# Binder-side determinants of a modelled nanobody interface with a NifU C-terminal domain protein

The target was the NIF system FeS cluster assembly NifU C-terminal domain-containing protein from a Gemmatimonadota bacterium, and the sequence used may be only one domain of it. Proteins of this family take part in building iron-sulfur clusters.

Target sequence: MSVLRRKRSRPQKDVEHHIRLELVEILPILRIEQCAIELQSFDPATGTAVLLIRGGCAECDCSPATFIRGIETQLKLKVSELTAVLATEESSG

The starting binder was a nanobody, numbered here sequentially along the chain, not by an antibody scheme.

Starting design: QVQLQESGGGLVQPGGSLRLSCAASGSIDSIYYLGWYRQPPGKQREWVATIGRLGGTVYADSVKGRFAISRDNAKNTVYLQMNDLKPEDTAVYYCNAEDEDDDSWGQGTQVTVSS

Computed backbone of the complex, before any changes:
Amino acid sequence: MSVLRRKRSRPQKDVEHHIRLELVEILPILRIEQCAIELQSFDPATGTAVLLIRGGCAECDCSPATFIRGIETQLKLKVSELTAVLATEESSG
Amino acid sequence: QVQLQESGGGLVQPGGSLRLSCAASGSIDSIYYLGWYRQPPGKQREWVATIGRLGGTVYADSVKGRFAISRDNAKNTVYLQMNDLKPEDTAVYYCNAEDEDDDSWGQGTQVTVSS
């Protein structure tokens, strides 16, 4: 038994808007809301969420290494379907 | 498991406003996701809006900018302010409370937007 919560049957769209809600709430706490972090995709087969980091501040450290572990930890507490969080940084195109 | 009861539905003309209320039987402080869904006539239930424990909100694209979800933890109540109503907003509106193990639904309140 590897998790405290085992809710696994929610539709993908419900999981996605829960992830988006959690991002709205935790990004200001981590003081990275100016990094314009958004949910790009959620794969229900693997439990993997991919976040898109658009950047937003030339003087800010929006590197995923700074915050991705904290985001993953907080999301897993509330979204039991989530196994991993990956980040992509926006570049051209 | 919290019990939910919606109120505030009714008949309104296009462009009008309504405020829906959802009273909970107990504390909503610890509930992760409080939200509204709706079921238009002859269609599947669709998500409308969700509010989190810290007051963060997310909305379906079709209602963004016109609807506002809020919560009053002292009154154990969730609200949906609906402005600039359109005929396509006609539906039974359901309140939903979801935590990690369970979800709870109200019985629904009818909103009809018609001239």

All structures and changes in binding described here were predicted by a computational model; none was observed in an experiment.

In the starting pose, the nanobody sat across a largely helical face of the target. From CDR1, binder Y32 lay against target K78, while binder Y33 nestled among target H18, L21 and E22, with side-chain hydrogen bonds to E22 and to the backbone of K78. In CDR2, the backbones of binder R53, L54, G55 and G56 all hydrogen-bonded to target E25. The L54 side chain also touched E25, the positive R53 side chain lay near the like-charged K78, and binder V58 covered target R20 and L21. Framework residue W47 rested on target H17, and CDR3 residue E98 formed a salt bridge with target R10.

## 1. Y to D at position 32

The first variant carried a single CDR1 mutation, Y to D at position 32. It ranked higher than the starting design and became the incumbent. Y32 had only lain against target K78; D32 kept that contact and added a salt bridge. The likely reason is charge, since an acidic side chain suits a lysine better than a neutral aromatic one does.

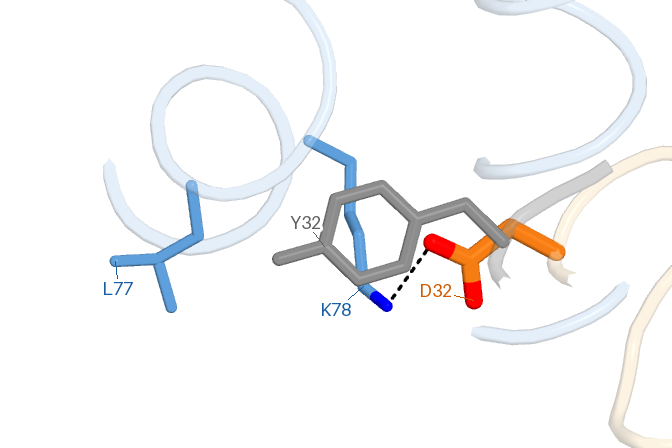
Close-up of Y32D with target residues L77 and K78; the old side chain is gray, the new one orange and the target's residues blue. The close-ups each come from a single predicted structure, whose polar contacts are dashed; a bond that most other predictions lack is treated as absent in the text.

## 2. L to V at position 54

Next came L to V at position 54, in CDR2. The modelled interaction got weaker, and the incumbent stayed. L54 had both touched target E25 and hydrogen-bonded to it through its backbone. V54 still touched E25, but the backbone hydrogen bond was gone, a loss that plausibly accounts for the lower rank.

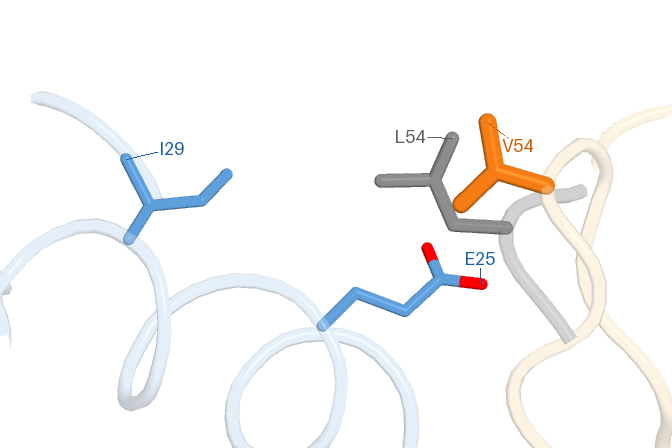
Close-up of L54V with target residues E25 and I29.

## 3. V to E at position 58

This variant replaced V with E at position 58, towards the end of CDR2. It ranked far lower than the incumbent, which was retained. E58 lay against the same target residues as V58 had, R20 and L21, and binder W47 even gained a hydrogen bond to target H17. No salt bridge formed between E58 and R20, so the probable cost was that of holding a charged group against greasy L21 without a partner.

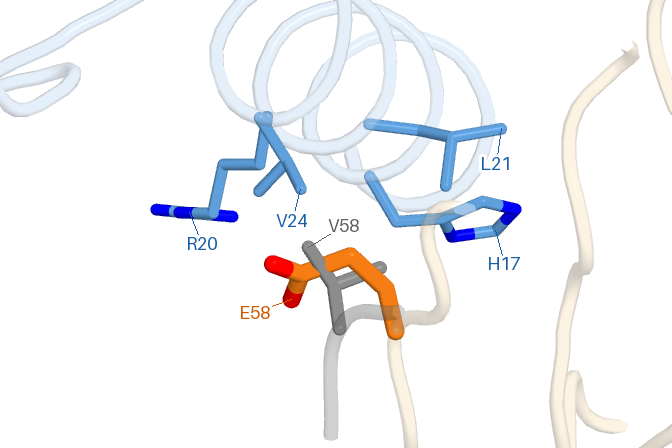
Close-up of V58E with target residues H17, R20, L21 and V24.

## 4. R to S at position 53, V to E at position 58 and E to P at position 100

Three mutations were combined here: R53S and V58E in CDR2, and E100P in CDR3. The modelled interaction became much weaker, and the incumbent was kept. S53 lost the backbone hydrogen bond to target E25 that R53 had made, but gained one to K78. P100 gave up the salt bridge between E100 and target R6, and binder D32 lost its own with K78. V58E had already been very harmful alone, so it probably explains much of the drop; the shares of the other two cannot be separated.

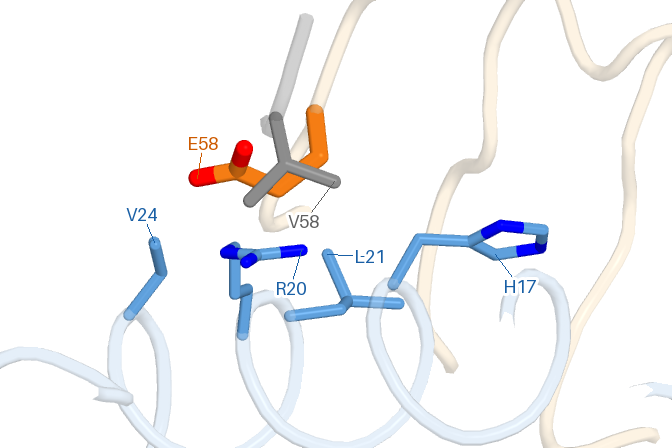
Close-up of V58E in this variant, with target residues H17, R20, L21 and V24.

## 5. L to G at position 54

Position 54 was mutated again, this time from L to G. The variant ranked lower, leaving the incumbent in place. G54 kept the backbone hydrogen bond to target E25 but had no side chain to lay against it, and the neighbouring backbone hydrogen bond from binder R53 also disappeared. Together with L54V, this suggests that both the leucine's bulk and its backbone contact mattered.

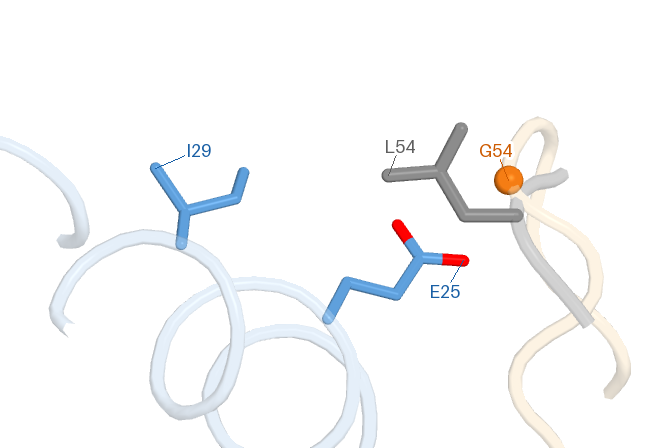
Close-up of L54G with target residues E25 and I29.

## 6. G to K at position 56

The sixth variant changed G to K at position 56 in CDR2. Its rank fell far below that of the incumbent, which stood. K56 touched target V24 and E25, yet the backbone hydrogen bonds to E25 from binder positions 53, 54, 55 and 56 were all lost. Opposite charge did not rescue the contact; the added side chain probably kept the loop from lying as close to the helix.

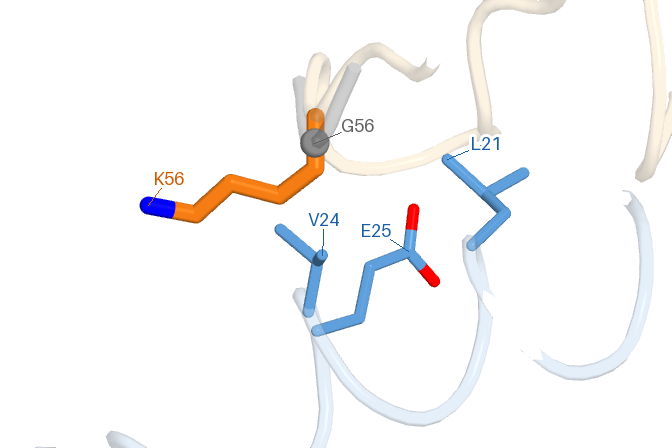
Close-up of G56K with target residues L21, V24 and E25.

## 7. G to A at position 56

A much smaller change followed at the same site, G to A at position 56. The modelled interaction again weakened, though less severely than with lysine, and the incumbent was unchanged. A56 met target V24 and E25, and binder T50 came to rest on L21, but the backbone hydrogen bonds from positions 53, 55 and 56 vanished. Even one methyl group, it seems, was enough to disturb this tight approach.

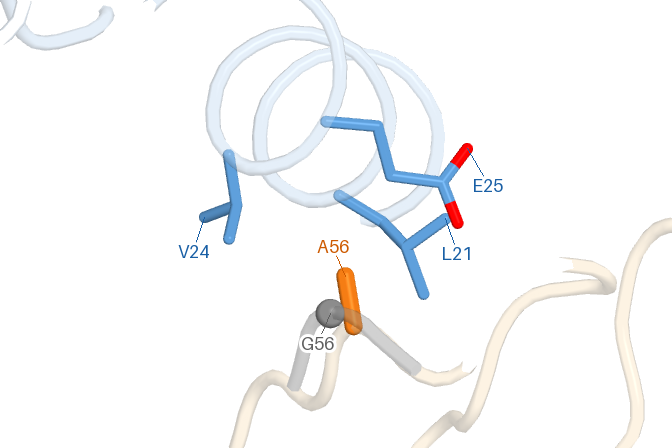
Close-up of G56A with target residues L21, V24 and E25.

## 8. R to S at position 53, E to H at position 100 and D to T at position 101

This variant joined R53S in CDR2 to E100H and D101T in CDR3. It ranked higher, and all three mutations were carried forward in a new incumbent. S53 exchanged the backbone hydrogen bond to target E25 for a hydrogen bond to K78, and R53's like charge near that lysine was removed. H100 lost the salt bridge to target R6 and only grazed K7 and R8, while T101 had slight contact with R5 and R8. Relief of the repulsion at K78 may have helped, but the three mutations were not tested apart.

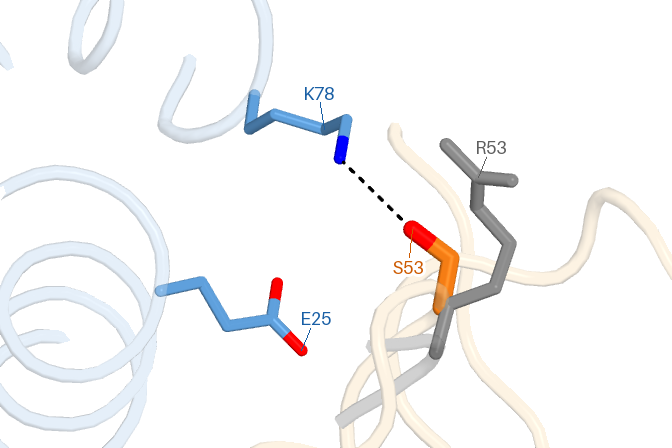
Close-up of R53S with target residues E25 and K78.

## 9. Y to F at position 33, T to I at position 50 and G to H at position 56

Another triple variant combined Y33F in CDR1 with T50I and G56H in CDR2. It ranked far lower, and the incumbent held. The model did not settle on a placement it could trust, so there are no new contacts to interpret. The incumbent's Y33 had hydrogen-bonded to target E22 and to the backbone of K78, which phenylalanine's side chain cannot do, and G56 had already tolerated substitution poorly. Which mutation did the damage remains open.

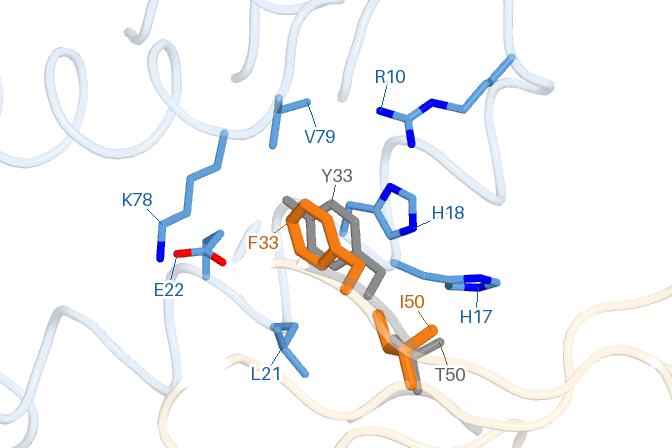
Close-up of Y33F and T50I with target residues R10, H17, H18, L21, E22, K78 and V79.

## 10. G to E at position 56

Position 56 was then mutated from G to E. The variant dropped far below the incumbent, which was kept. The whole binder shifted in the model: E56 lay on target L21, binder Y33 moved towards D14 and H17, and Y37 towards H17. Lost in exchange were the G56 backbone hydrogen bond to E25, the Y33 hydrogen bond to E22 and every contact between D32 and K78. An acidic side chain was a poor prospect beside acidic E25, which may be why the pose moved.

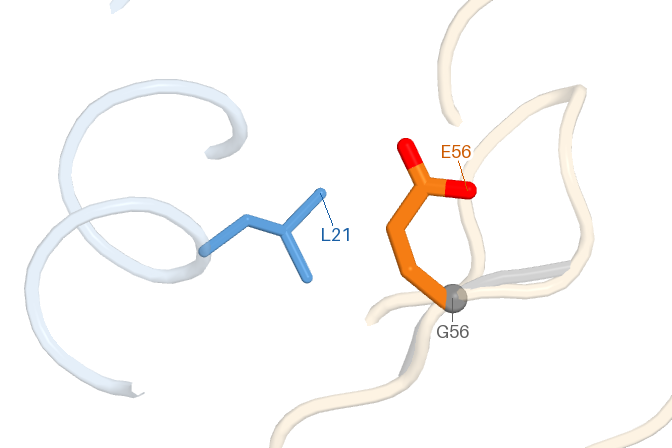
Close-up of G56E with target residue L21, the old binder laid onto the new pose.

## 11. D to G at position 32

Here the earlier CDR1 mutation was revisited, with D to G at position 32. The variant ranked level with the incumbent and did not replace it. G32 lost both the contact and the salt bridge with target K78, keeping only a marginal touch on L21. The salt bridge therefore seems to have contributed little in this background, so the gain from Y32D may have owed something to removing the tyrosine.

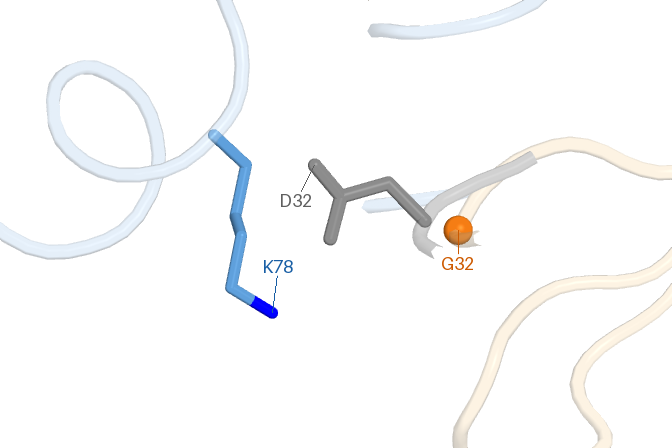
Close-up of D32G with target residue K78.

## 12. D to E at position 103

In CDR3, D was changed to E at position 103. There was no clear change in rank, and the incumbent remained. D103 had barely reached target R8, whereas the longer E103 lay against it and formed a salt bridge. That this brought no predicted gain suggests that an extra charge pair at this edge was worth little.

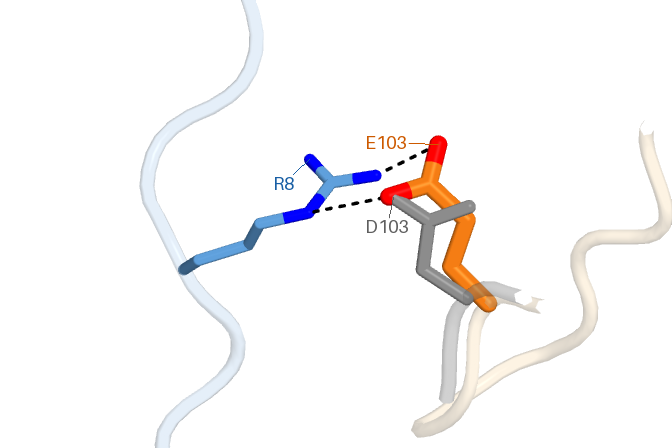
Close-up of D103E with target residue R8.

## 13. G to K at position 52

The next mutation, G to K at position 52, lay in CDR2. It placed the variant far below the incumbent, which was retained. G52 had made only faint contact with target L21 and E25, and with lysine there the model gave no reliable placement. The contacts cannot explain the fall, although a long side chain may simply not have fitted so near the helix.

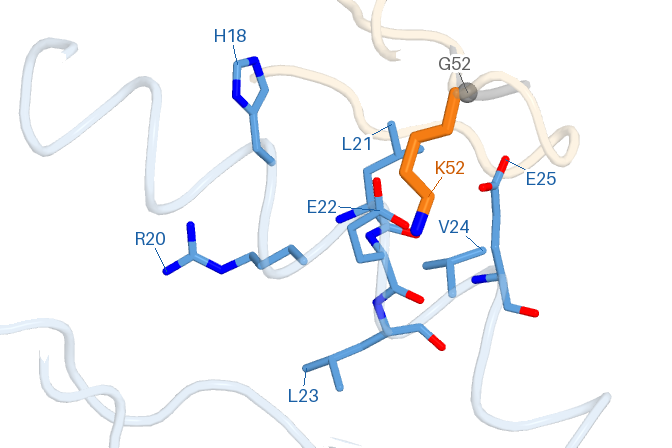
Close-up of G52K with target residues H18, R20, L21, E22, L23, V24 and E25, the variant laid onto the earlier design's pose.

## 14. G to R at position 56

Arginine was tried in place of G at position 56. The modelled interaction became much weaker, and the incumbent stayed. R56 lay over target V24 and E25, but the backbone hydrogen bonds to E25 from positions 55 and 56 were lost. As with lysine, a positive charge near E25 did not compensate, which points to size as the likelier obstacle.

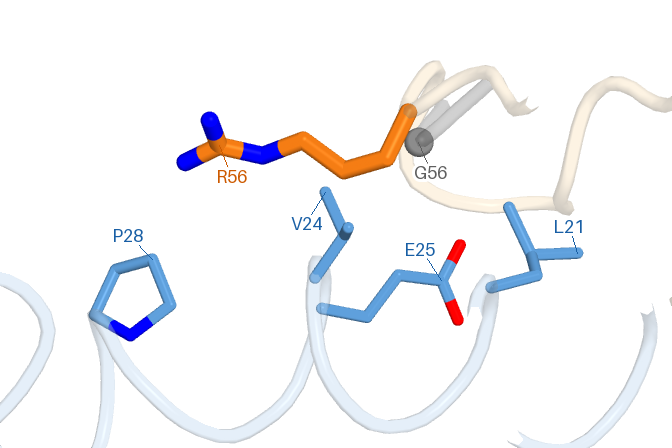
Close-up of G56R with target residues L21, V24, E25 and P28.

## 15. G to V at position 56

The same glycine was replaced by V at position 56. This variant, too, ranked far lower than the incumbent, which was unchanged. No trustworthy pose emerged, so the contacts give no direct explanation. The result nevertheless fits the other substitutions here, since valine is uncharged but still bulkier than glycine.

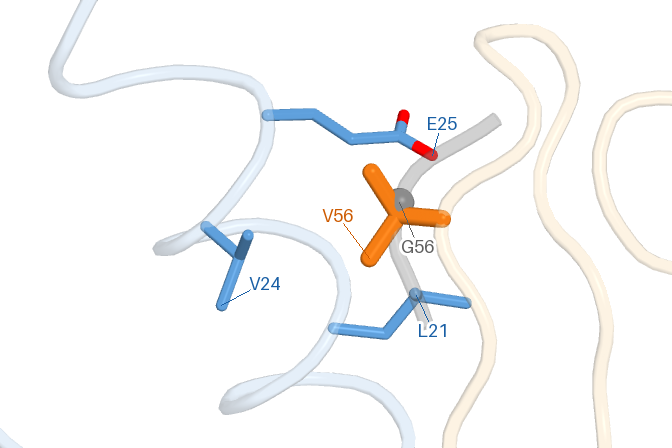
Close-up of G56V with target residues L21, V24 and E25.

## 16. E to N at position 98

Attention moved to CDR3, with E to N at position 98. The variant ranked about equal to the incumbent, which was kept. In the incumbent, E98 had formed salt bridges with target R8 and R10 but also sat near like-charged D14. N98 gave up those salt bridges and rested on H18. Losing both the attraction and the repulsion may have roughly balanced out.

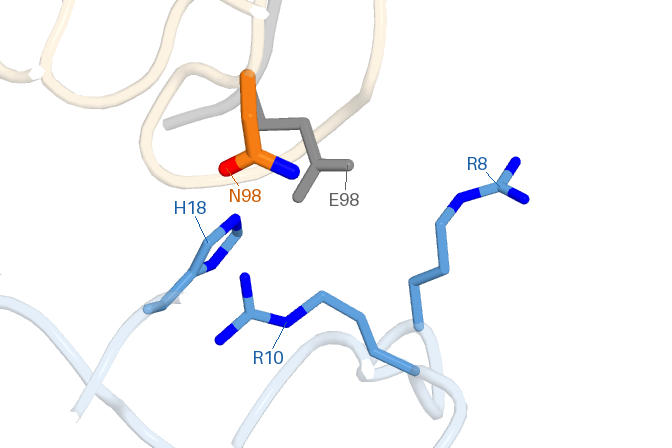
Close-up of E98N with target residues R8, R10 and H18.

## 17. E to Y at position 98

The same residue was then changed from E to Y at position 98. This variant ranked higher and became the incumbent. Y98 replaced the salt bridges with a hydrogen bond to target K7 and contact with R10 and H18. Binder H100 also settled on K78 and hydrogen-bonded to its backbone. A broad aromatic side chain with a polar hydroxyl probably suited this mix of basic and aromatic residues.

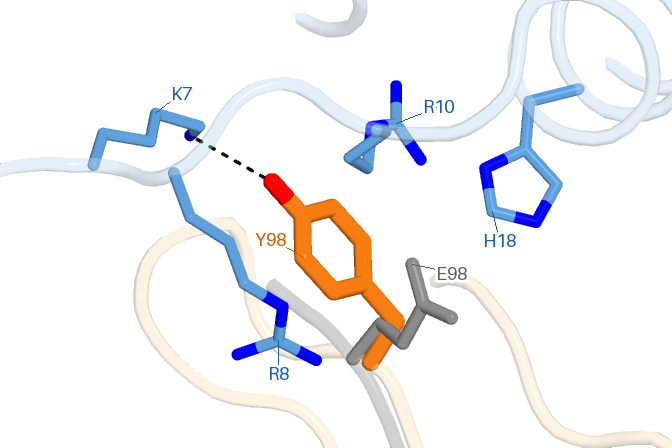
Close-up of E98Y with target residues K7, R8, R10 and H18.

## The best design and what the target wants

The last incumbent was the best design overall, carrying Y32D, R53S, E98Y, E100H and D101T. It ranked far higher than the starting design, with a confidently predicted interface.

Final design: QVQLQESGGGLVQPGGSLRLSCAASGSIDSIDYLGWYRQPPGKQREWVATIGSLGGTVYADSVKGRFAISRDNAKNTVYLQMNDLKPEDTAVYYCNAYDHTDDSWGQGTQVTVSS

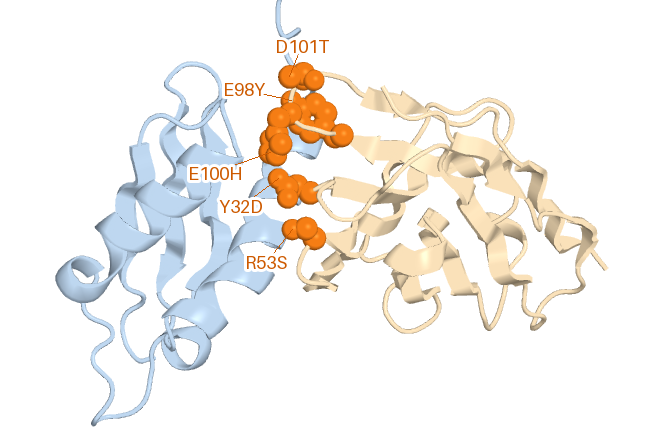
The whole final complex, with the target pale blue, the binder pale orange and the side chains that differ from the start shown as orange spheres.

The predictions favoured a binder whose CDR2 lay close along the target helix at E25. Glycine was preferred at position 56: alanine weakened the modelled interaction, while lysine, arginine, glutamate and valine weakened it greatly. Glycine was also favoured at position 52, though only lysine was tested against it. Leucine suited position 54, where valine and glycine each fell short, and a small hydrophobic residue such as valine suited position 58, over R20 and L21, where glutamate was very unfavourable.

Around the target's basic residues, charge alone was an unreliable guide. Aspartate outranked tyrosine at position 32, yet glycine later matched it, and an added salt bridge to R8 from position 103 brought no gain. At position 98, tyrosine outranked glutamate and asparagine, favouring an aromatic side chain that can also hydrogen-bond. Serine at position 53 and histidine at position 100 belonged to the best design, but they arrived together with threonine at position 101, so their separate worth is unknown. Tyrosine at position 33 kept a central place against H18, L21 and E22, although its replacement was tested only alongside other mutations.

The predictions therefore advised against side chains on the glycines facing E25, an unpaired charge over L21, and reliance on salt bridges alone.